Interviewer: How does a nanobody grip a helical surface where greasy leucines and isoleucines lie beside acidic side chains that prefer water? That is the problem posed by this MerR family transcriptional regulator from Nonomuraea muscovyensis, or possibly one domain of it.

The target sequence is: MEQVADQLGTATEIARALHGLCANLTPAMIRGYAHRGHMVNRGHDKTGRPLYRVGDVLDLLIEKIAG

The starting nanobody is: QVQLVESGGGLVQAGDSLRLSCAASGRTSGIKASGWFRQALGKEREFVAVINLILGFPYYTDSVKGRFTISRDNAKNTVYLQMNSLKPEDTAVYYCARSRGPLMRFAPDEKNYDYWGQGTQVTVSS

Structure prediction before any mutation:
């Protein structure tokens, strides 16, 4: 069983997957975290879009909303 | 001012199950994650599992995936580690740890945990 935090996705895929937990999380916010150096892309999908780790996104999101 | 008390350890046979508990008391606001480490005799302490207390996402070390389950009861300030299909190599002192970080990354790094329990012994005989 692959752990949720280790799953990879594009910014759009992750925003969609986490919508039920945080409806305000947008693909632009996720890409912004990467642009500002808060996280790194983990590769690219078959169409060349950057992939991000779900756990990296969750850490940054939770720190922002809980902190 | 946070105290962590582990319980549930003991001596069991290979294949048995145990459930560890970690109860927290004191000022627990701001704690976002709770996890378990273990230390076998003559070895360095190693990461076992963590659960994020805000959203409930768990993360496990590879050797325990599928056998151990971490869970939380936020109302009781308690985190559990259900250990199934125990093996002699699971023998260790198990330490509860808690963190002000959410720990969906960097979970194995002990420096990210702010509060530690005294440990509970788990011994698995063959």
């Amino acid at each position: 069983m692959e752990q949720v935090a280790d799953q990879l996705g594009t910014a759009t895929e992750i925003a969609r997957a986490l919508h039920g937990l945080c409806a305000n999380l947008t693909p632009a916010m996720i890409r912004g975290y990467a642009h500002r150096g808060h996280m790194v892309n983990r590769g690219h999908d078959k169409t060349g879009r950057p992939l991000y780790r779900v756990g990296d996104v969750l850490d940054l999101l939770i720190e922002k909303i809980a902190g | 001012q946070v105290q962590l008390v582990e319980s549930g350890g003991g001596l069991v046979q290979a294949g048995d199950s145990l459930r560890l508990s970690c109860a927290a008391s004191g000022r627990t606001s701001g704690i976002k994650a709770s996890g378990w480490f273990r230390q076998a005799l003559g070895k360095e302490r190693e990461f076992v599992a963590v659960i994020n207390l805000i959203l409930g996402f768990p993360y496990y070390t590879d050797s325990v995936k599928g056998r151990f389950t971490i869970s939380r009861d936020n109302a009781k300030n308690t985190v559990y580690l259900q250990m199934n299909s125990l093996k002699p190599e699971d023998t260790a002192v198990y330490y509860c740890a808690r963190s002000r970080g959410p720990l969906m990354r960097f979970a194995p790094d002990e420096k990210n945990y702010d509060y530690w329990g005294q440990g509970t012994q788990v011994t698995v005989s063959s």

Designer: It has to cover nonpolar surface without leaving polar groups unpartnered. All the structures and binding changes here are computed predictions, not observations. Numbering runs sequentially along each chain, with no antibody scheme.

Interviewer: What does N52D+L55F+F57I do in CDR2?

Designer: It gives a better predicted binder. The binder's Leu55 touches only the target's Ile62, whereas Phe55 also reaches Leu21, Leu58, Leu61 and Ile65. Ile57 keeps the target's Val4 and Leu58 but gives up Leu21, and Asp52 rests on Ile62 as Asn52 does. Wider hydrophobic coverage may outweigh a lost salt bridge from the binder's Lys32 to the target's Glu63, though this candidate cannot apportion credit. All three substitutions carry forward.

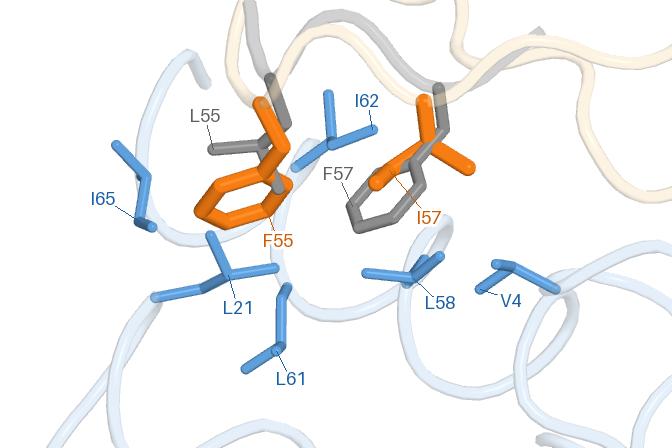
L55F and F57I near the target's Val4, Leu21, Leu58 and Ile62, with old side chains gray, new ones orange and target residues blue. Dashes in these pictures mark polar contacts in a single prediction; the discussion ignores those that don't recur across predictions.

Interviewer: And I54L+P58A+G101E, across CDR2 and CDR3?

Designer: Predicted binding is greatly reduced, with no reliable pose to inspect. In the best design so far, Ile54 lies against the target's Ile62 and Ala66, while Pro58 grazes Gln3 and Gly101 grazes Glu63. Placing glutamate near glutamate, or reshaping the loops, could be responsible. The set is dropped.

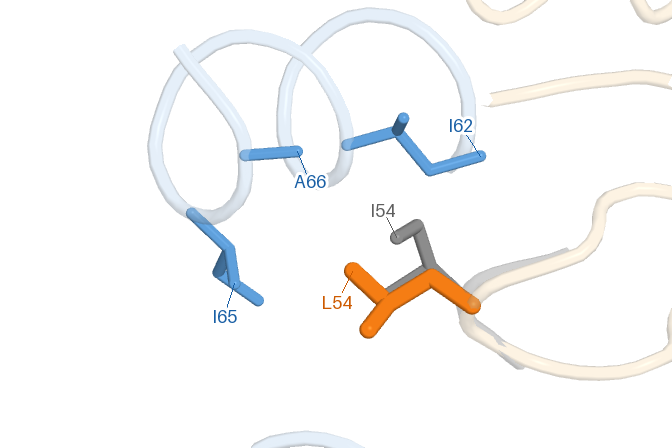
I54L overlaid on the earlier design's pose, beside the target's Ile62, Ile65 and Ala66.

Interviewer: What about K32L+M104K, in CDR1 and CDR3?

Designer: The pair is predicted to be very harmful and is discarded. Lys32 normally leans on the target's Ile62 and Ala66, and Met104 on Ala5, Gly55 and Asp59. The variant has no dependable placement. Burying a lysine charge at 104 may be costly, but either substitution could matter.

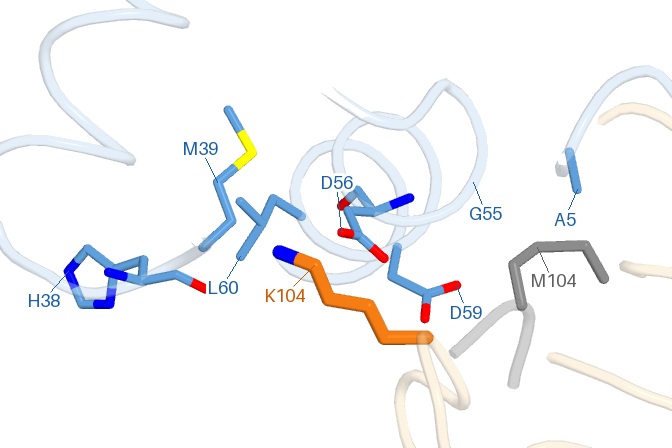
M104K superposed on the earlier design's pose, near the target's Ala5, Gly55, Asp56 and Asp59.

Interviewer: How does M104F fare?

Designer: It is predicted to bind far more tightly, and it is kept. Phe104 retains methionine's contacts, including backbone hydrogen bonds to the target's Arg53 and Asp59, and adds Leu58. A broad, rigid ring probably fills the space over the target's Gly55 better than a flexible chain. Elsewhere, the binder's Lys32 regains its salt bridge and Ile54 reaches the target's Ile65, while Pro102 and Arg105 shed some packing.

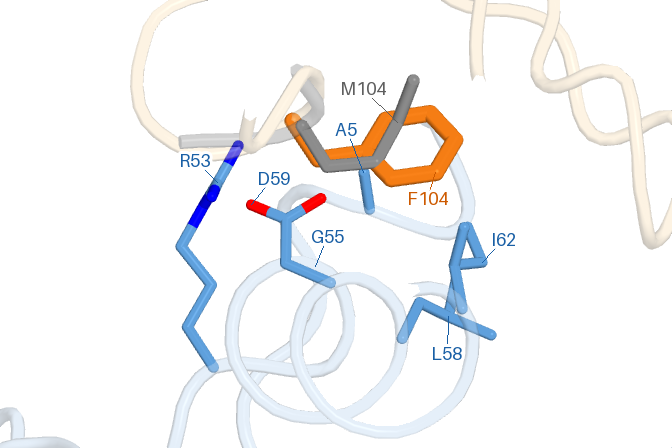
M104F among the target's Ala5, Arg53, Gly55, Leu58 and Asp59.

Interviewer: What happens with Y59S in CDR2?

Designer: It is predicted to diminish binding sharply. The binder's Tyr59 covers the target's Gln3, Ala5 and Asp6 and hydrogen-bonds to Asp6. Serine offers only a hydrogen bond to Gln3, and a new salt bridge from the binder's Arg105 to the target's Asp56 does not compensate. Tyrosine stays, its ring and long-reaching hydroxyl apparently suiting this partly polar edge.

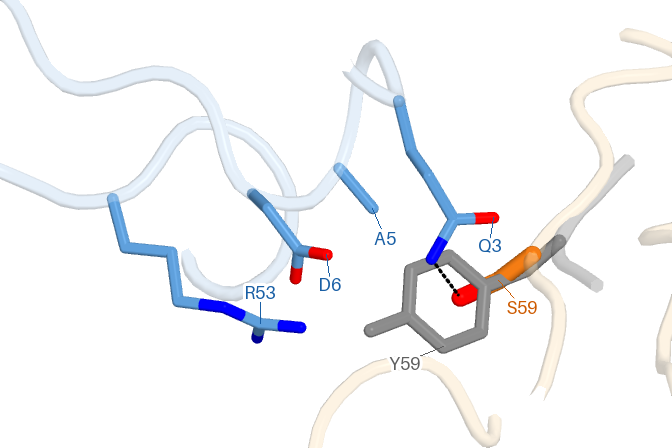
Y59S beside the target's Gln3, Ala5 and Asp6.

Interviewer: And G56N+I57F+F104L?

Designer: That is a much poorer predicted binder, and it is rejected. Gly56 has no lasting target contact, but Ile57 and Phe104 both bear on the target's Leu58, so two parts of the hydrophobic interface change together. Without a trustworthy pose, the contacts cannot say which substitution matters.

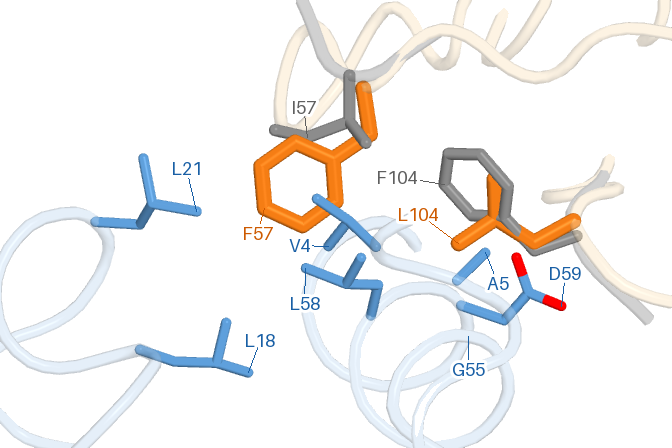
F104L and I57F overlaid on the earlier design's pose, near the target's Val4, Ala5, Leu21 and Leu58.

Interviewer: What does F104L do alone?

Designer: Predicted binding is again greatly reduced, so Phe104 stays. Leucine keeps the backbone hydrogen bonds and touches the target's Gly55, Leu58 and Asp59, but misses Ala5. The binder's Ile54, Ile57 and Leu103 also lose contacts, although Arg105 gains a salt bridge to Asp59. Hydrophobicity alone seems insufficient: in these models phenylalanine spans Ala5 and Leu58, while leucine and the preceding methionine each miss one.

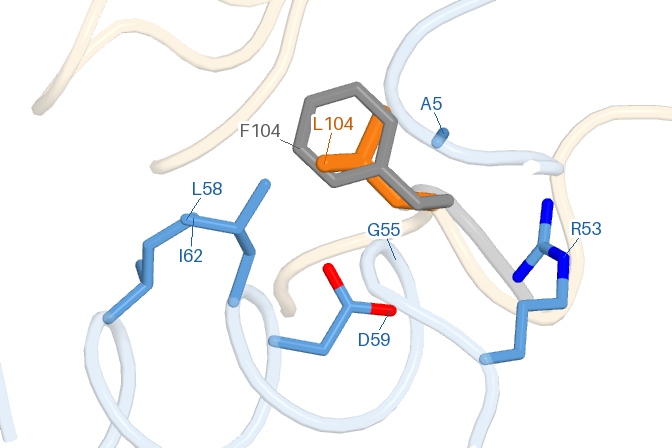
F104L near the target's Ala5, Gly55, Leu58 and Asp59.

Interviewer: And I57F alone?

Designer: It is predicted to bind more weakly, so Ile57 remains. Both side chains meet the target's Val4, Leu21 and Leu58, and the contacts therefore do not explain the difference. Perhaps compact isoleucine fits more comfortably beside the binder's Phe55 than another ring does.

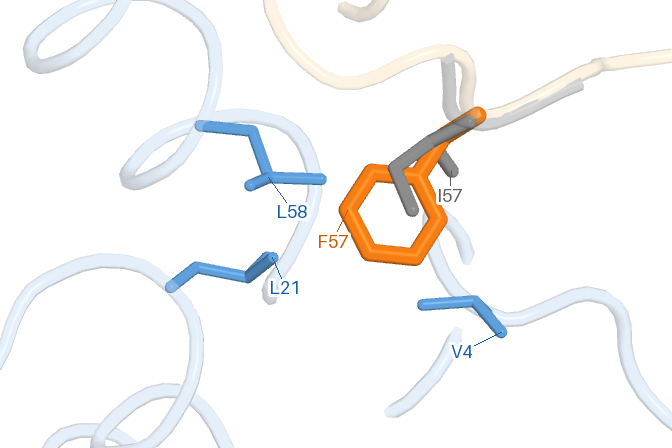
I57F against the target's Val4, Leu21 and Leu58.

Interviewer: What comes of A33G+I54V, in CDR1 and CDR2?

Designer: The pair is predicted to boost binding and joins the best design so far. The contacts offer no clear reason. Valine keeps the target's Ile62 and Ile65 but loses Ala66, and neither alanine nor glycine at 33 touches the target consistently. Glycine might let CDR1 settle differently, but that is conjecture.

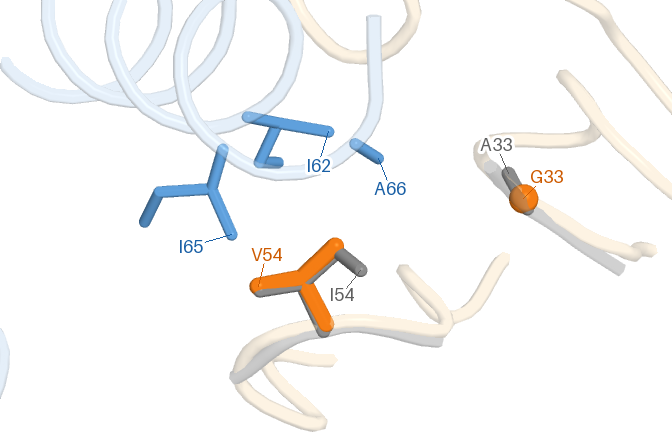
I54V and A33G, with the target's Ile62, Ile65 and Ala66.

Interviewer: How about D109N in CDR3?

Designer: Predicted binding is essentially unchanged. Neither residue makes sustained contact with the target, which may be why removing the charge matters so little. Asp109 is retained.

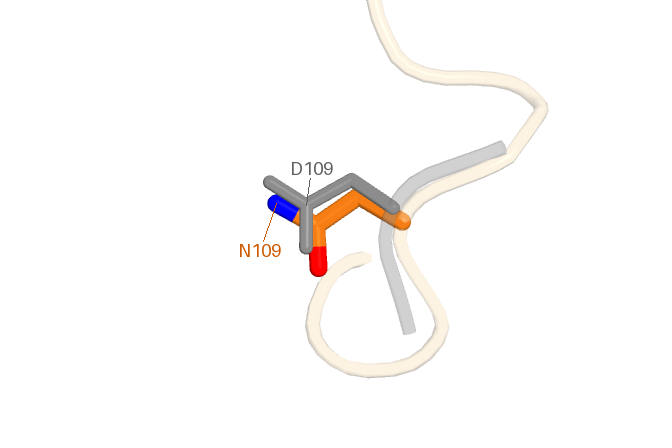
D109N, with no target residue near enough to draw.

Interviewer: What does I57P do?

Designer: It makes a far poorer predicted binder, with no credible pose. Isoleucine lies against the target's Val4, Leu21 and Leu58. Proline has less reach, lacks a backbone NH and restricts the chain, so it may disturb both that packing and the shape of CDR2. Ile57 stays.

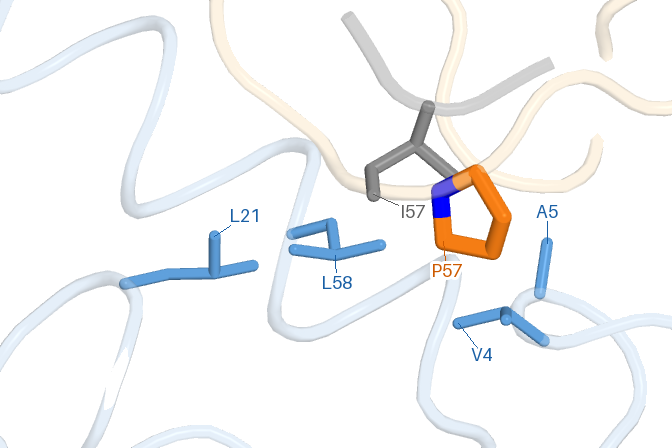
I57P superposed on the earlier design's pose, near the target's Val4, Ala5, Leu21 and Leu58.

Interviewer: And D52Y+F55L?

Designer: This candidate is predicted to bind much more weakly and is set aside. Tyr52 keeps the target's Ile62 and adds packing and a hydrogen bond with Asp59. Leu55, however, touches only Ile62, abandoning Leu21, Leu58, Leu61 and Ile65. The binder also loses Lys32's salt bridge and Val54's contact with Ile62. The uncovered hydrophobic patch is a plausible cause, though tyrosine's bulk may contribute.

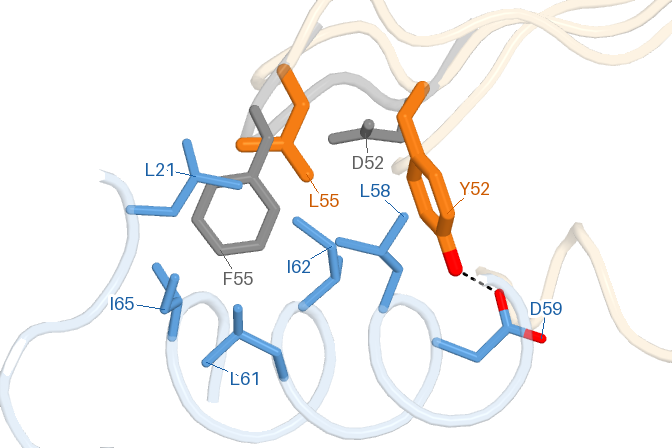
F55L and D52Y near the target's Leu21, Leu58, Asp59, Leu61, Ile62 and Ile65.

Interviewer: What about F55I+I57F+F104L?

Designer: Together they are predicted to be severely harmful, and none is kept. No convincing pose emerges. All three original residues meet the target's Leu58, and I57F and F104L are each unfavorable alone, so this says little about F55I itself.

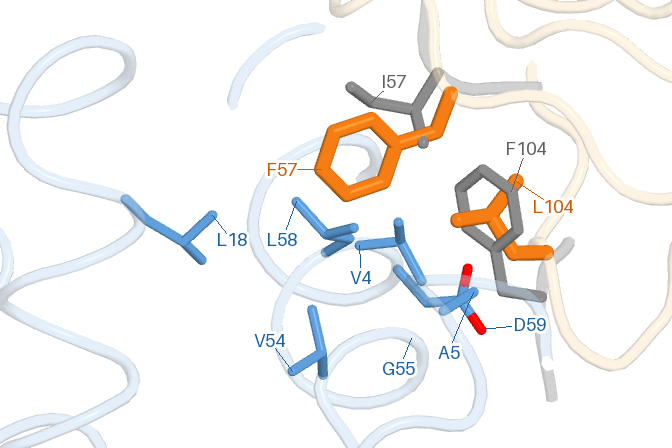
F104L and I57F near the target's Val4, Ala5, Gly55 and Leu58.

Interviewer: How does L103I fare in CDR3?

Designer: It is predicted to be harmless, with no real gain, so Leu103 stays. Either residue hydrogen-bonds to the target's Asp59 through its backbone, an interaction that a similar side chain would be expected to preserve.

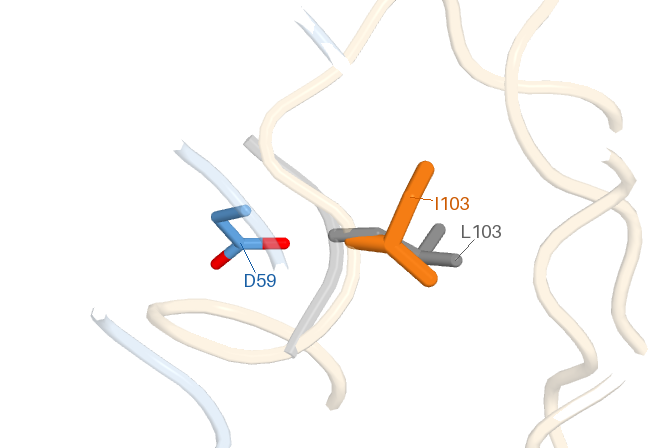
L103I beside the target's Asp59.

Interviewer: And D52G+F55I+R100N?

Designer: Predicted binding is heavily reduced, and the set is discarded. Ile55 holds the target's Leu21 and Ile62 but loses Leu58, Leu61 and Ile65. Gly52 leaves Ile62, Asn100 lacks arginine's glancing contact with Glu63, and the binder's Lys32 parts from Glu63 too. A smaller residue at 55 again accompanies a loss, but the causes cannot be separated.

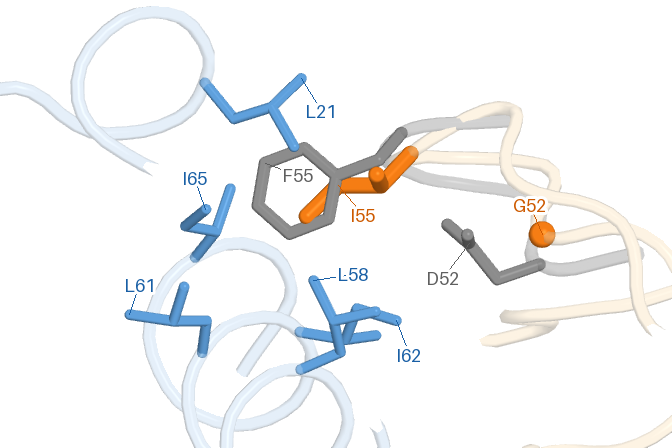
F55I and D52G near the target's Leu21, Leu58, Leu61, Ile62 and Ile65.

Interviewer: What does V54I do?

Designer: It leaves predicted binding about the same, and Val54 is retained. Isoleucine restores contact with the target's Ala66 alongside Ile62 and Ile65, without evident benefit. This suggests that the gain from A33G+I54V owes more to Gly33 than to valine.

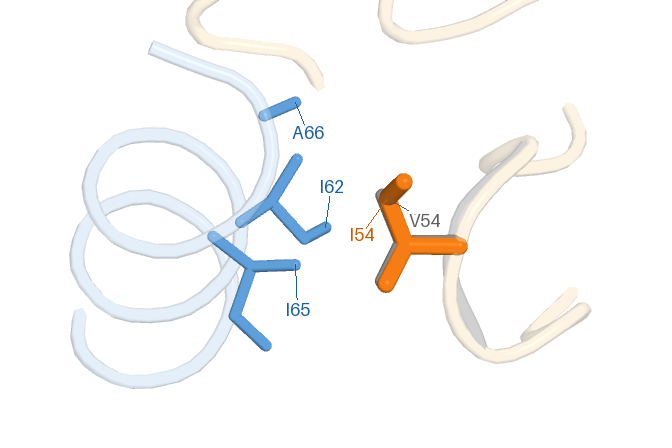
V54I beside the target's Ile62, Ile65 and Ala66.

Interviewer: Which design comes out best overall?

Designer: The one carrying A33G+N52D+I54V+L55F+F57I+M104F. It is a far better predicted binder than the start, and its interface is modelled with confidence.

Its sequence is: QVQLVESGGGLVQAGDSLRLSCAASGRTSGIKGSGWFRQALGKEREFVAVIDLVFGIPYYTDSVKGRFTISRDNAKNTVYLQMNSLKPEDTAVYYCARSRGPLFRFAPDEKNYDYWGQGTQVTVSS

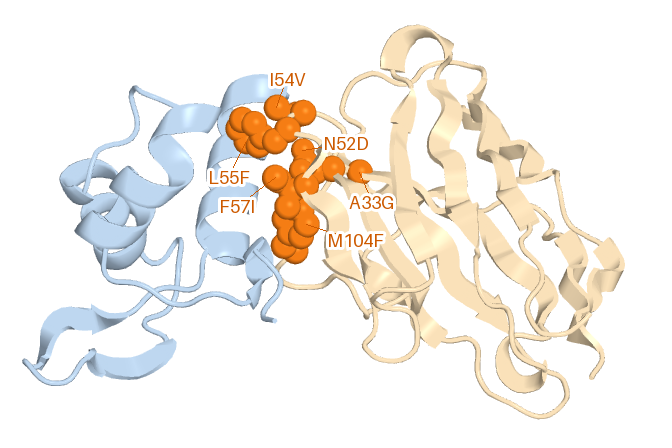
The final complex, with the target pale blue, the binder pale orange and side chains that differ from the start as orange spheres.

Interviewer: So what does this target want from a binder?

Designer: The predictions favor well-fitted hydrophobic side chains around the target's Leu58 and Ile62. On the binder, that means phenylalanine at 104, isoleucine at 57 and either valine or isoleucine at 54. Phenylalanine at 55 covers the patch from the target's Leu21 to Ile65, although its contribution is never isolated. Glycine at 33 seems to help indirectly.

For the polar rim, they favor the binder's Tyr59 reaching the target's Asp6. The best model also has backbone hydrogen bonds from binder residues 103 to 105 to the target's Asp59, from Phe104 to Arg53 and from Tyr60 to Gln3, plus Lys32 paired with the target's Glu63.

They argue against leucine at 104, serine at 59, proline or phenylalanine at 57 and, less certainly, lysine at 104 or smaller side chains at 55. In these candidates, a new salt bridge or hydrogen bond does not make up for lost aromatic packing in predicted binding.